Minibinder design against a Labilibaculum STAS/SEC14 domain-containing protein

The target is a STAS/SEC14 domain-containing protein from Labilibaculum.

Target sequence: MAIIEKELYLHTPKKTTYEITYQLINKINSNVKNSYYMYVKEHKLLVECFCGEIEFKDVVELKKEIEDNLKEVVKFNILVDIQEDISTLSIEKLDKFIQFYQNLEFSSKIGRMAVVTSTPTQVVRTMLFIDALKENNTPIKVFSSVKSALDWLNTGIDLNRVKSILENFKTPVC

Starting binder sequence: MSRKMRKLIEKYIPELEEEAKRYDSPEIKNLLEGLKAYFEADEDDPDDPDDDDDDDDVEEFREFMELAIRRFRRRVRNQ

Computed backbone of the complex, before any changes:
Amino acid sequence: MAIIEKELYLHTPKKTTYEITYQLINKINSNVKNSYYMYVKEHKLLVECFCGEIEFKDVVELKKEIEDNLKEVVKFNILVDIQEDISTLSIEKLDKFIQFYQNLEFSSKIGRMAVVTSTPTQVVRTMLFIDALKENNTPIKVFSSVKSALDWLNTGIDLNRVKSILENFKTPVC
Amino acid sequence: MSRKMRKLIEKYIPELEEEAKRYDSPEIKNLLEGLKAYFEADEDDPDDPDDDDDDDDVEEFREFMELAIRRFRRRVRNQ
């Protein structure tokens, strides 16, 4: 049993981007709370999800991992799901996130960024964020559904596939 | 959405419409459009007014709204 399962599972190209992303998801569940990503190579799409109480250090750690893992990628789009982010954010904390994103080295690689929200407060905070990043020349938009966000991103990825990715992030942690 | 948040958004919408006209600001128009989507989607929701935690969310929203209006107003003037 173990030998056959080991050969079939371990000899697939499991050290690819997919396997690294899978191991990162498990690591996030143990060390970095409520922050997840998966890069979908064939669509050049980065899917991010933040849920629960999000700390600045967790976002920094996640973005550093993304930067390292995607350094060979020259251009990609991002879908960011913050629908279950329950963080309370002061204006001082928002400015901290803005300054971090303004200095993010891979920001020049981002084509379009779609942010999916579920509350009016998330809309206003995101609009302030978008305005502060206007000089970075990255198109960023706010959406109330994954479907409308994917339509705007126009990557050709199947809606149900993205919903499955997001649901896998949220179970069982979210 | 809570009843307190709905009432607050109802007060901001006419104000934002006036600000958008006065300053001809695409940022204020986009903010107004985004808020209207949530307000209209929640129109038929029967509210329960027994949640005191709404006061913190309402205050956070108010702070960000006032900041957003100031910043989006100034950006138009500096063009």
């Amino acid at each position: 049993m173990a030998i056959i399962e080991k050969e079939l599972y371990l000899h697939t190209p499991k050290k690819t981007t997919y396997e690294i992303t899978y191991q990162l998801i498990n690591k996030i569940n143990s060390n970095v709370k409520n922050s997840y990503y998966m890069y979908v190579k064939e669509h050049k799409l980065l899917v991010e999800c933040f849920c629960g109480e999000i700390e600045f250090k967790d976002v920094v750690e996640l973005k550093k991992e993304i930067e390292d893992n995607l350094k060979e990628v020259v251009k990609f789009n991002i879908l960011v799901d913050i629908q279950e982010d329950i963080s309370t954010l002061s204006i001082e904390k928002l400015d901290k996130f803005i300054q971090f994103y303004q200095n993010l080295e891979f920001s020049s690689k981002i084509g379009r960024m779609a942010v999916v929200t579920s509350t009016p407060t998330q809309v206003v905070r995101t609009m302030l964020f978008i305005d502060a990043l206007k000089e970075n020349n990255t198109p960023i938009k706010v959406f109330s559904s994954v479907k409308s966000a994917l339509d705007w991103l126009n990557t050709g990825i199947d809606l149900n596939r993205v919903k499955s990715i997001l649901e896998n992030f949220k179970t069982p942690v979210c | 959405m809570s009843r307190k948040m709905r009432k607050l958004i109802e007060k901001y919408i006419p104000e934002l419409e006036e600000e958008a006209k006065r300053y001809d600001s695409p940022e204020i128009k986009n903010l107004l459009e985004g808020l209207k989507a949530y307000f209209e989607a929640d129109e038929d929701d029967p509210d329960d007014p027994d949640d005191d935690d709404d006061d913190d969310d309402v205050e956070e929203f108010r702070e960000f709204m006032e900041l957003a209006i100031r910043r989006f107003r100034r950006r138009v003037r500096n063009q």

All structures and binding outcomes here are computer predictions, not measurements.

Step 1. Swapped into the starting design, which serves as the first reference, Phe61Tyr severely impairs predicted binding. Binder Phe61, on helix 3, rests against target Pro120, Thr121 and Val124, whereas the variant cannot be placed on the target with confidence. Tyrosine adds only a hydroxyl, so this largely nonpolar patch probably lacks either the room or a hydrogen-bond partner for it. Phe61 stays.

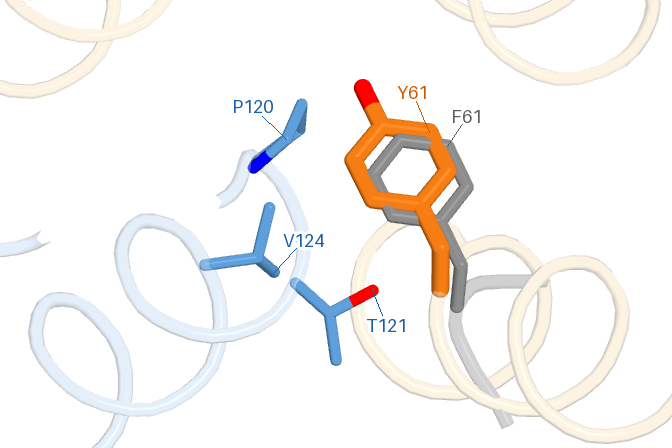
Binder Phe61Tyr beside target Pro120, Thr121 and Val124, with the old side chain in gray, the new one in orange and target residues in blue. The close-ups each come from a single predicted structure, whose polar contacts are dashed; a bond that most other predictions lack is treated as absent in the text.

Step 2. For the Phe64His/Arg71Phe variant, computed binding strength shrinks sharply. On binder helix 3, Phe64 spans target Leu89, Ser90, Ile91, Leu94, Val124, Arg125 and Leu128, while histidine reaches only Leu89, Thr121 and Val124. Binder Arg71 grazes target Leu128 and Asp131, and its replacement settles against Leu128. Binder Tyr38 also loses its hydrogen bonds to target Thr117. A poor fit of histidine or the removal of a positive charge near Asp131 could be responsible. Neither substitution is kept.

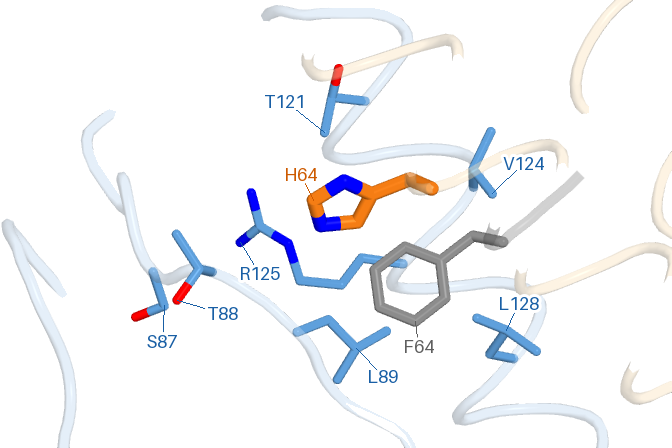
Binder Phe64His with target Leu89, Thr121, Val124, Arg125 and Leu128.

Step 3. With Ala68Ile in place, predicted binding rises. Alanine at this helix 3 position touches only target Leu128, and isoleucine extends to Asp131 as well. Elsewhere, binder Met5, Glu27 and Asn30 gain contacts with target Pro120, Met127 and Lys141, respectively. Binder Glu27 no longer sits near the like charge of Asp131, while binder Phe72 loses touch with Met127 and Asp131. The larger hydrophobic side chain probably fills space against the target helix and adjusts how the binder sits. This variant becomes the reference.

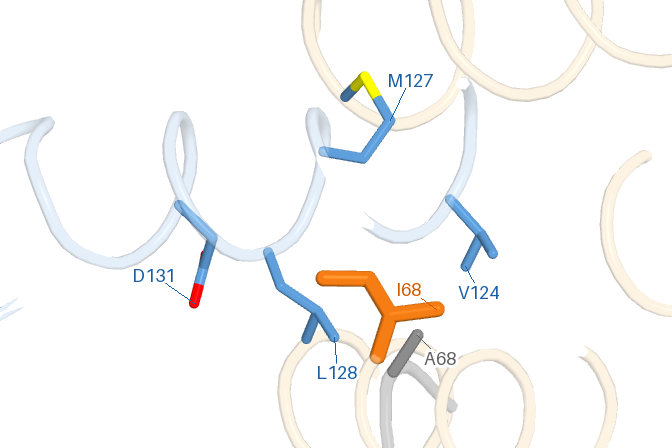
Binder Ala68Ile with target Val124, Met127, Leu128 and Asp131.

Step 4. For Glu27Gln/Glu60Asp, the predicted outcome is essentially no change in affinity. Glutamine at position 27, on binder helix 2, keeps the contact with target Met127. Binder Glu60, on helix 3, forms a salt bridge with target Arg125 and a hydrogen bond to the Leu89 backbone, but the shorter aspartate only brushes Thr88 and Thr121. These polar links appear to add little net benefit, perhaps because water competes for them. The reference is unchanged.

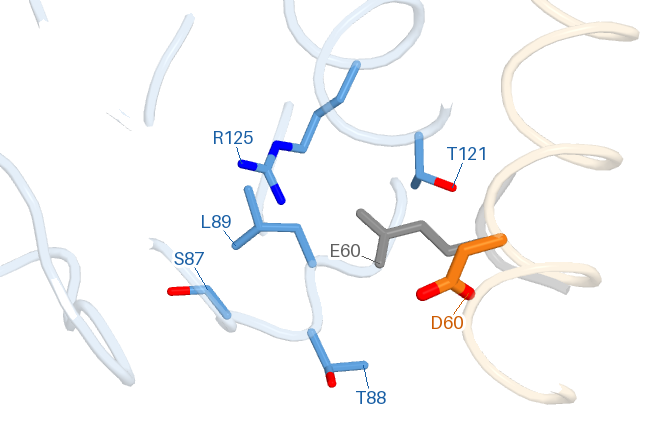
Binder Glu60Asp with target Thr88, Leu89, Thr121 and Arg125.

Step 5. What Asn30Tyr/Arg75His produces is much weaker modelled binding. Binder Asn30, on helix 2, lies against target Met127, Lys141 and Val142 and hydrogen bonds to the Val142 backbone. Binder Arg75, on helix 3, forms a salt bridge with target Asp131. The variant has no reliable bound structure. Tyrosine may be too bulky beside the target strand, and the short, mostly neutral histidine is unlikely to preserve the salt bridge, but their effects cannot be separated. Both are dropped.

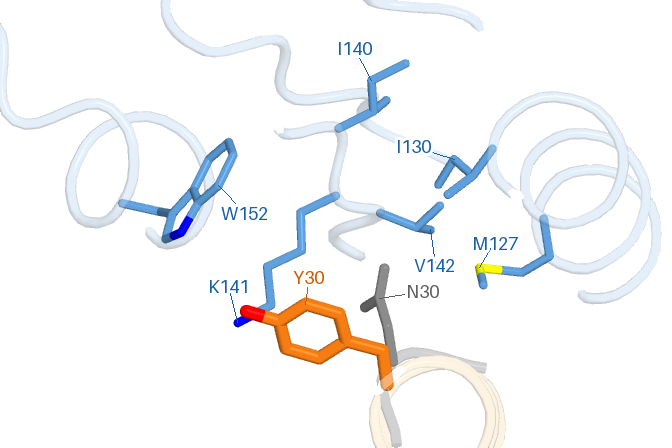
Binder Asn30Tyr, overlaid on the reference pose, with target Met127, Ile130, Lys141 and Val142.

Step 6. Introduced into the reference, Glu33Leu/Tyr38Glu greatly impairs predicted binding. Both positions are on binder helix 2. Glu33 only skims target Lys141, but Tyr38 nestles against target Ser118, Thr119, Pro120, Val123 and Ser144, with hydrogen bonds to Thr117 and the Ser118 backbone. No dependable placement emerges for the variant. Exchanging a well-packed ring for a carboxylate, which is costly to bury, seems the likelier cause, although leucine may contribute. The reference stands.

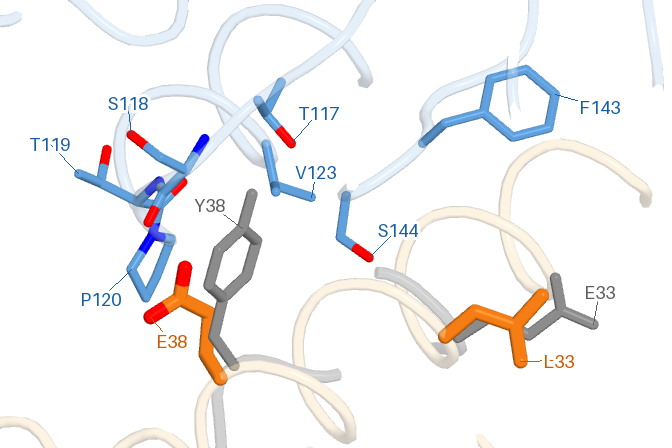
Binder Glu33Leu/Tyr38Glu with target Thr117, Ser118, Pro120, Val123 and Ser144.

Step 7. For the Phe61Arg/Glu63Thr variant, expected binding strength shrinks steeply. Binder Glu63, on helix 3, has only a glancing contact with target Ile91, while Phe61 covers target Pro120, Thr121 and Val124. The variant's position on the target is too uncertain to assign new contacts. Together with step 1, this suggests that the patch under Phe61 resists longer, more polar side chains, though arginine is not tested alone. Neither substitution carries forward.

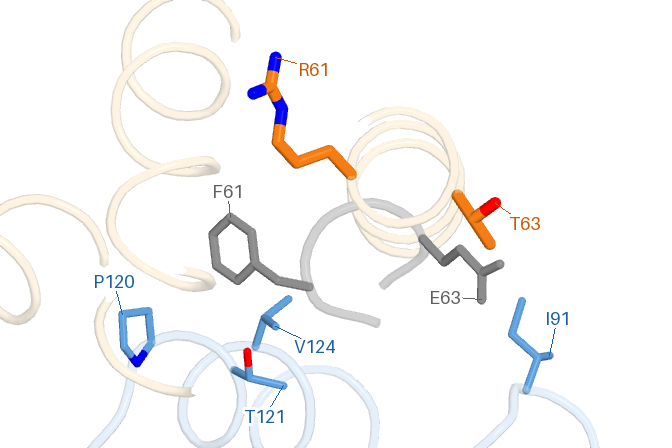
Binder Phe61Arg/Glu63Thr, overlaid on the reference pose, with target Ile91, Pro120, Thr121 and Val124.

Step 8. With Gly34Trp/Tyr38Asn in place, computed binding falls a long way. Binder Gly34, on helix 2, hardly meets target Val123, whereas tryptophan covers Val123 and the stretch from Thr117 to Pro120. Binder Asn38 gives up that same surface and retains only a faint contact with target Ser144. Binder Glu27, Asn30 and Leu35 also lose some packing. A ring supplied from one helical turn away apparently cannot stand in for Tyr38, and its bulk may disturb the helix's fit. The pair is discarded.

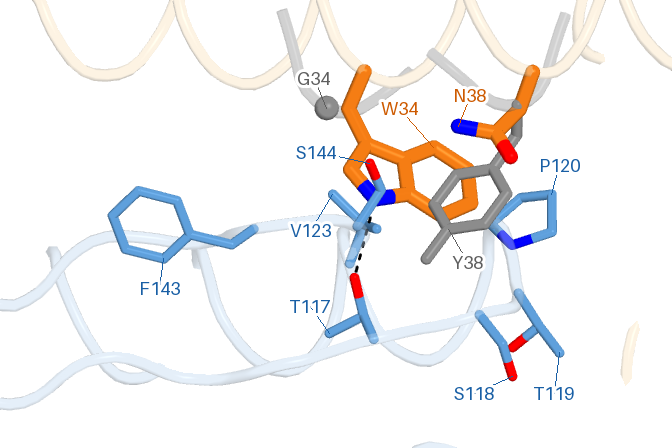
Binder Gly34Trp/Tyr38Asn with target Thr117 through Pro120, Val123 and Ser144.

Step 9. For Tyr38Phe, the prediction is no appreciable change in affinity. Removing the hydroxyl eliminates the hydrogen bonds to target Thr117 and Ser118, but the ring still lies against Thr117 through Pro120, Val123 and Ser144. This suggests that ring packing is the main contribution of binder position 38, consistent with the losses in steps 6 and 8. The reference keeps tyrosine.

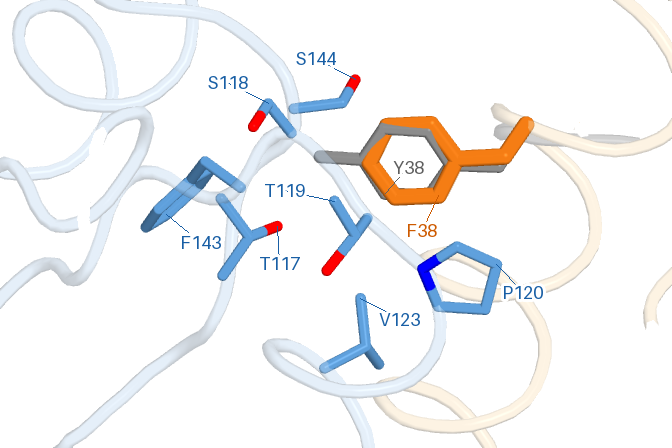
Binder Tyr38Phe with target Thr117 through Pro120, Val123 and Ser144.

Step 10. What Glu27Asn/Leu67Ile produces is tighter predicted binding. Binder Asn27 holds the contact that glutamate makes with target Met127. On helix 3, Leu67 touches target Leu128, and isoleucine reaches Ile91 too. Binder Asp57 gains packing against target Thr121, while binder Ile68 and Arg71 lose packing against Asp131 and Leu128, respectively. The gain may reflect a better hydrophobic fit at position 67, less negative charge on the side facing Asp131, or both, although neutralizing position 27 brings no gain in the step 4 pair. This variant becomes the reference, with Ala68Ile retained.

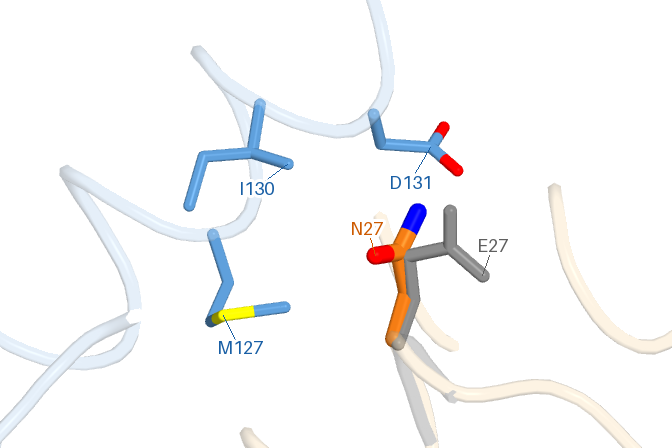
Binder Glu27Asn with target Met127, Ile130 and Asp131.

Step 11. Swapped into the new reference, Tyr38Phe/Arg75Gln does not noticeably alter modelled binding. Binder Phe38 again keeps most of the ring's packing without the hydrogen bonds. Binder Gln75 replaces the salt bridge to target Asp131 with a hydrogen bond, so a neutral polar partner seems sufficient there, at least while binder Arg71 is present. The substitutions are not adopted.

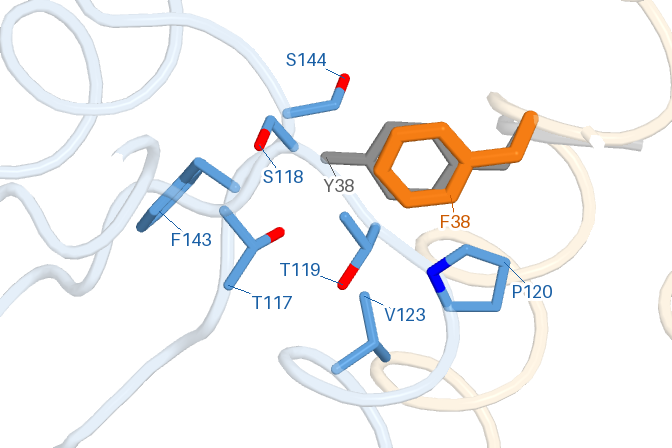
Binder Tyr38Phe with target Ser118, Thr119, Pro120 and Val123.

Step 12. For the Gly34Val/Glu59Asn variant, predicted binding strength persists at about the same level. Unlike glycine, binder Val34 sits firmly against target Val123 and Phe143. Position 59, on helix 3, has no lasting target contact with either side chain. New hydrogen bonds join binder Asn27 to target Asp131 and binder Tyr38 to the Thr119 backbone. However, binder Leu31 loses target Val124, and binder Phe64 loses Leu89 and Leu94, so gains and losses may cancel. The reference stays.

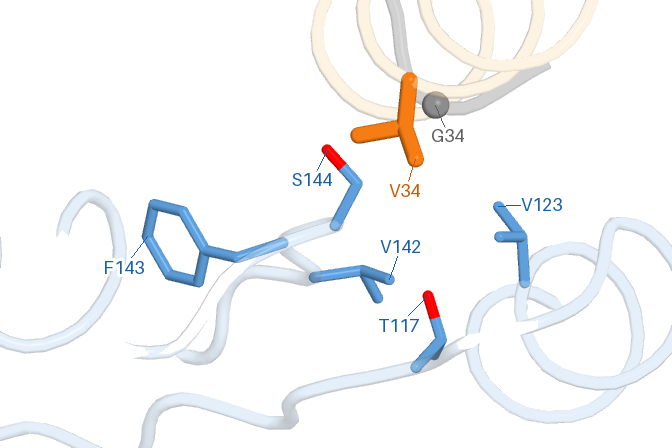
Binder Gly34Val with target Val123, Val142, Phe143 and Ser144.

Step 13. With Phe64Gln in place, computed binding stays roughly level. Glutamine keeps the contacts with target Val124, Arg125 and Leu128 but gives up Leu89, Ser90, Ile91 and Leu94. New hydrogen bonds from binder Asn27 to target Asp131 and from binder Arg71 to the Leu128 backbone may compensate. The ring appears dispensable despite its broad footprint, so the loss in step 2 more likely involves histidine specifically, Arg71Phe, or their combination. The reference retains Phe64.

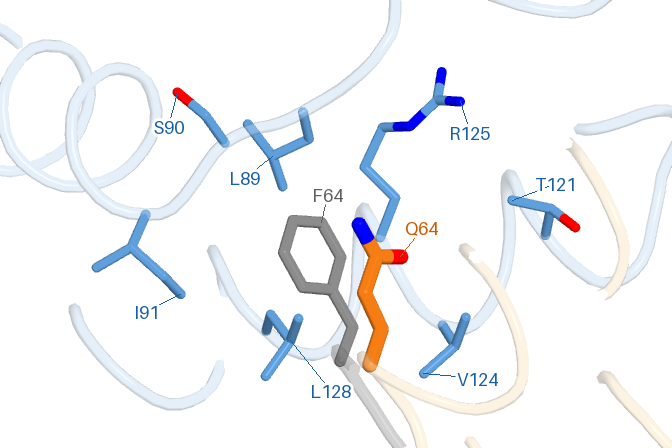
Binder Phe64Gln with target Leu89, Ile91, Val124, Arg125 and Leu128.

Step 14. For Tyr38Phe alone on the current reference, the predicted outcome is again about the same affinity. The ring remains against target Ser118, Thr119, Pro120 and Val123, while the hydrogen bonds and the Ser144 contact disappear. Binder Glu60 also lets go of target Leu89, and binder Phe64 of Leu94. The hydroxyl looks optional in this background too, and the reference is unchanged.

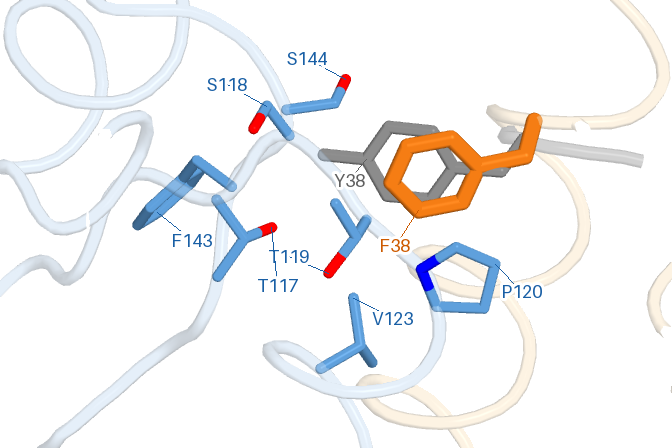
Binder Tyr38Phe with target Thr117, Ser118, Pro120, Val123 and Ser144.

Step 15. What Arg71Met/Arg75Phe produces is far weaker predicted binding. In the reference, both of these helix 3 arginines form salt bridges with target Asp131. With both made nonpolar, no trustworthy bound arrangement is found. Given that Gln75 is tolerated in step 11, a plausible reading is that Asp131 needs some charged or polar partner from this end of the helix. The share due to each substitution is unknown, and both arginines stay.

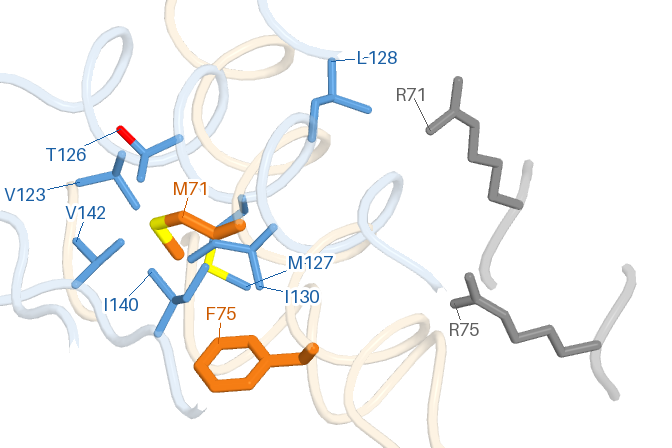
Binder Arg71Met/Arg75Phe, overlaid on the reference pose, with target Met127, Leu128 and Ile130.

Step 16. Placed in the reference, Gly34Val/Phe64Gln leaves expected binding much as it is. As in the earlier steps, binder Val34 adds packing against target Val123 and Phe143, and Gln64 draws back to target Val124, Arg125 and Leu128. The extra hydrogen bonds from binder Asn27, Tyr38 and Arg71 reappear, while binder Leu31, Leu35 and Glu60 lose contact with target Val124, Val123 and Thr88, respectively. The contacts seem to be redistributed without net benefit, and the pair is not kept.

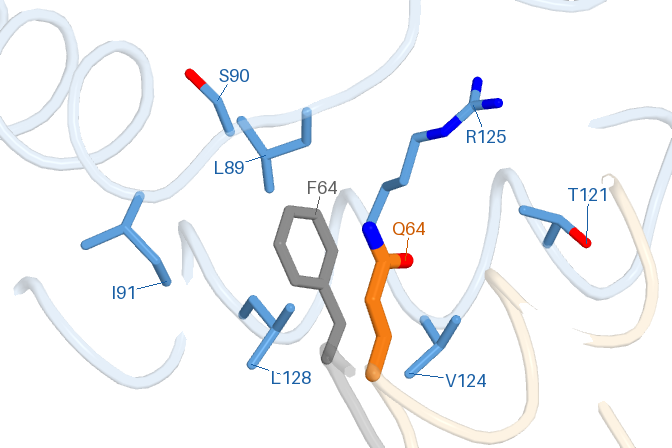
Binder Phe64Gln with target Leu89, Ser90, Val124, Arg125 and Leu128.

The best design is the reference from step 10, which carries Glu27Asn/Leu67Ile/Ala68Ile. It has a confidently modelled interface and is predicted to bind far better than the starting design.

Final binder sequence: MSRKMRKLIEKYIPELEEEAKRYDSPNIKNLLEGLKAYFEADEDDPDDPDDDDDDDDVEEFREFMEIIIRRFRRRVRNQ

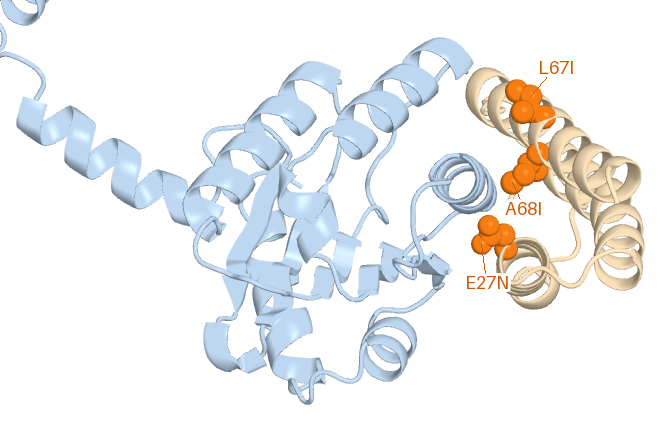
The final complex, with the target in pale blue, the binder in pale orange and the side chains of Glu27Asn/Leu67Ile/Ala68Ile as orange spheres.

The predictions favor a binder that lays nonpolar side chains along target Pro120, Val123, Val124, Met127 and Leu128. Two aromatic positions appear to anchor it: phenylalanine at binder position 61, and tyrosine or phenylalanine at 38, against the target's Thr117 to Thr119 loop. Isoleucine is preferred to alanine at binder position 68, the only gain traced to a single substitution, while Asn27 and Ile67 are favored as a pair. Near target Asp131, the favored binder residues are arginine at 71 and arginine or glutamine at 75.

The predictions are more permissive at binder positions 34, 59, 60 and 64, where variants with valine, asparagine, aspartate and glutamine, respectively, hold level. They argue against tyrosine at 61. On the evidence of paired substitutions only, they also argue against arginine at 61, glutamate or asparagine in place of the ring at 38, bulky aromatics at 30 or 34, histidine at 64 or 75, and nonpolar replacements for the arginines facing target Asp131.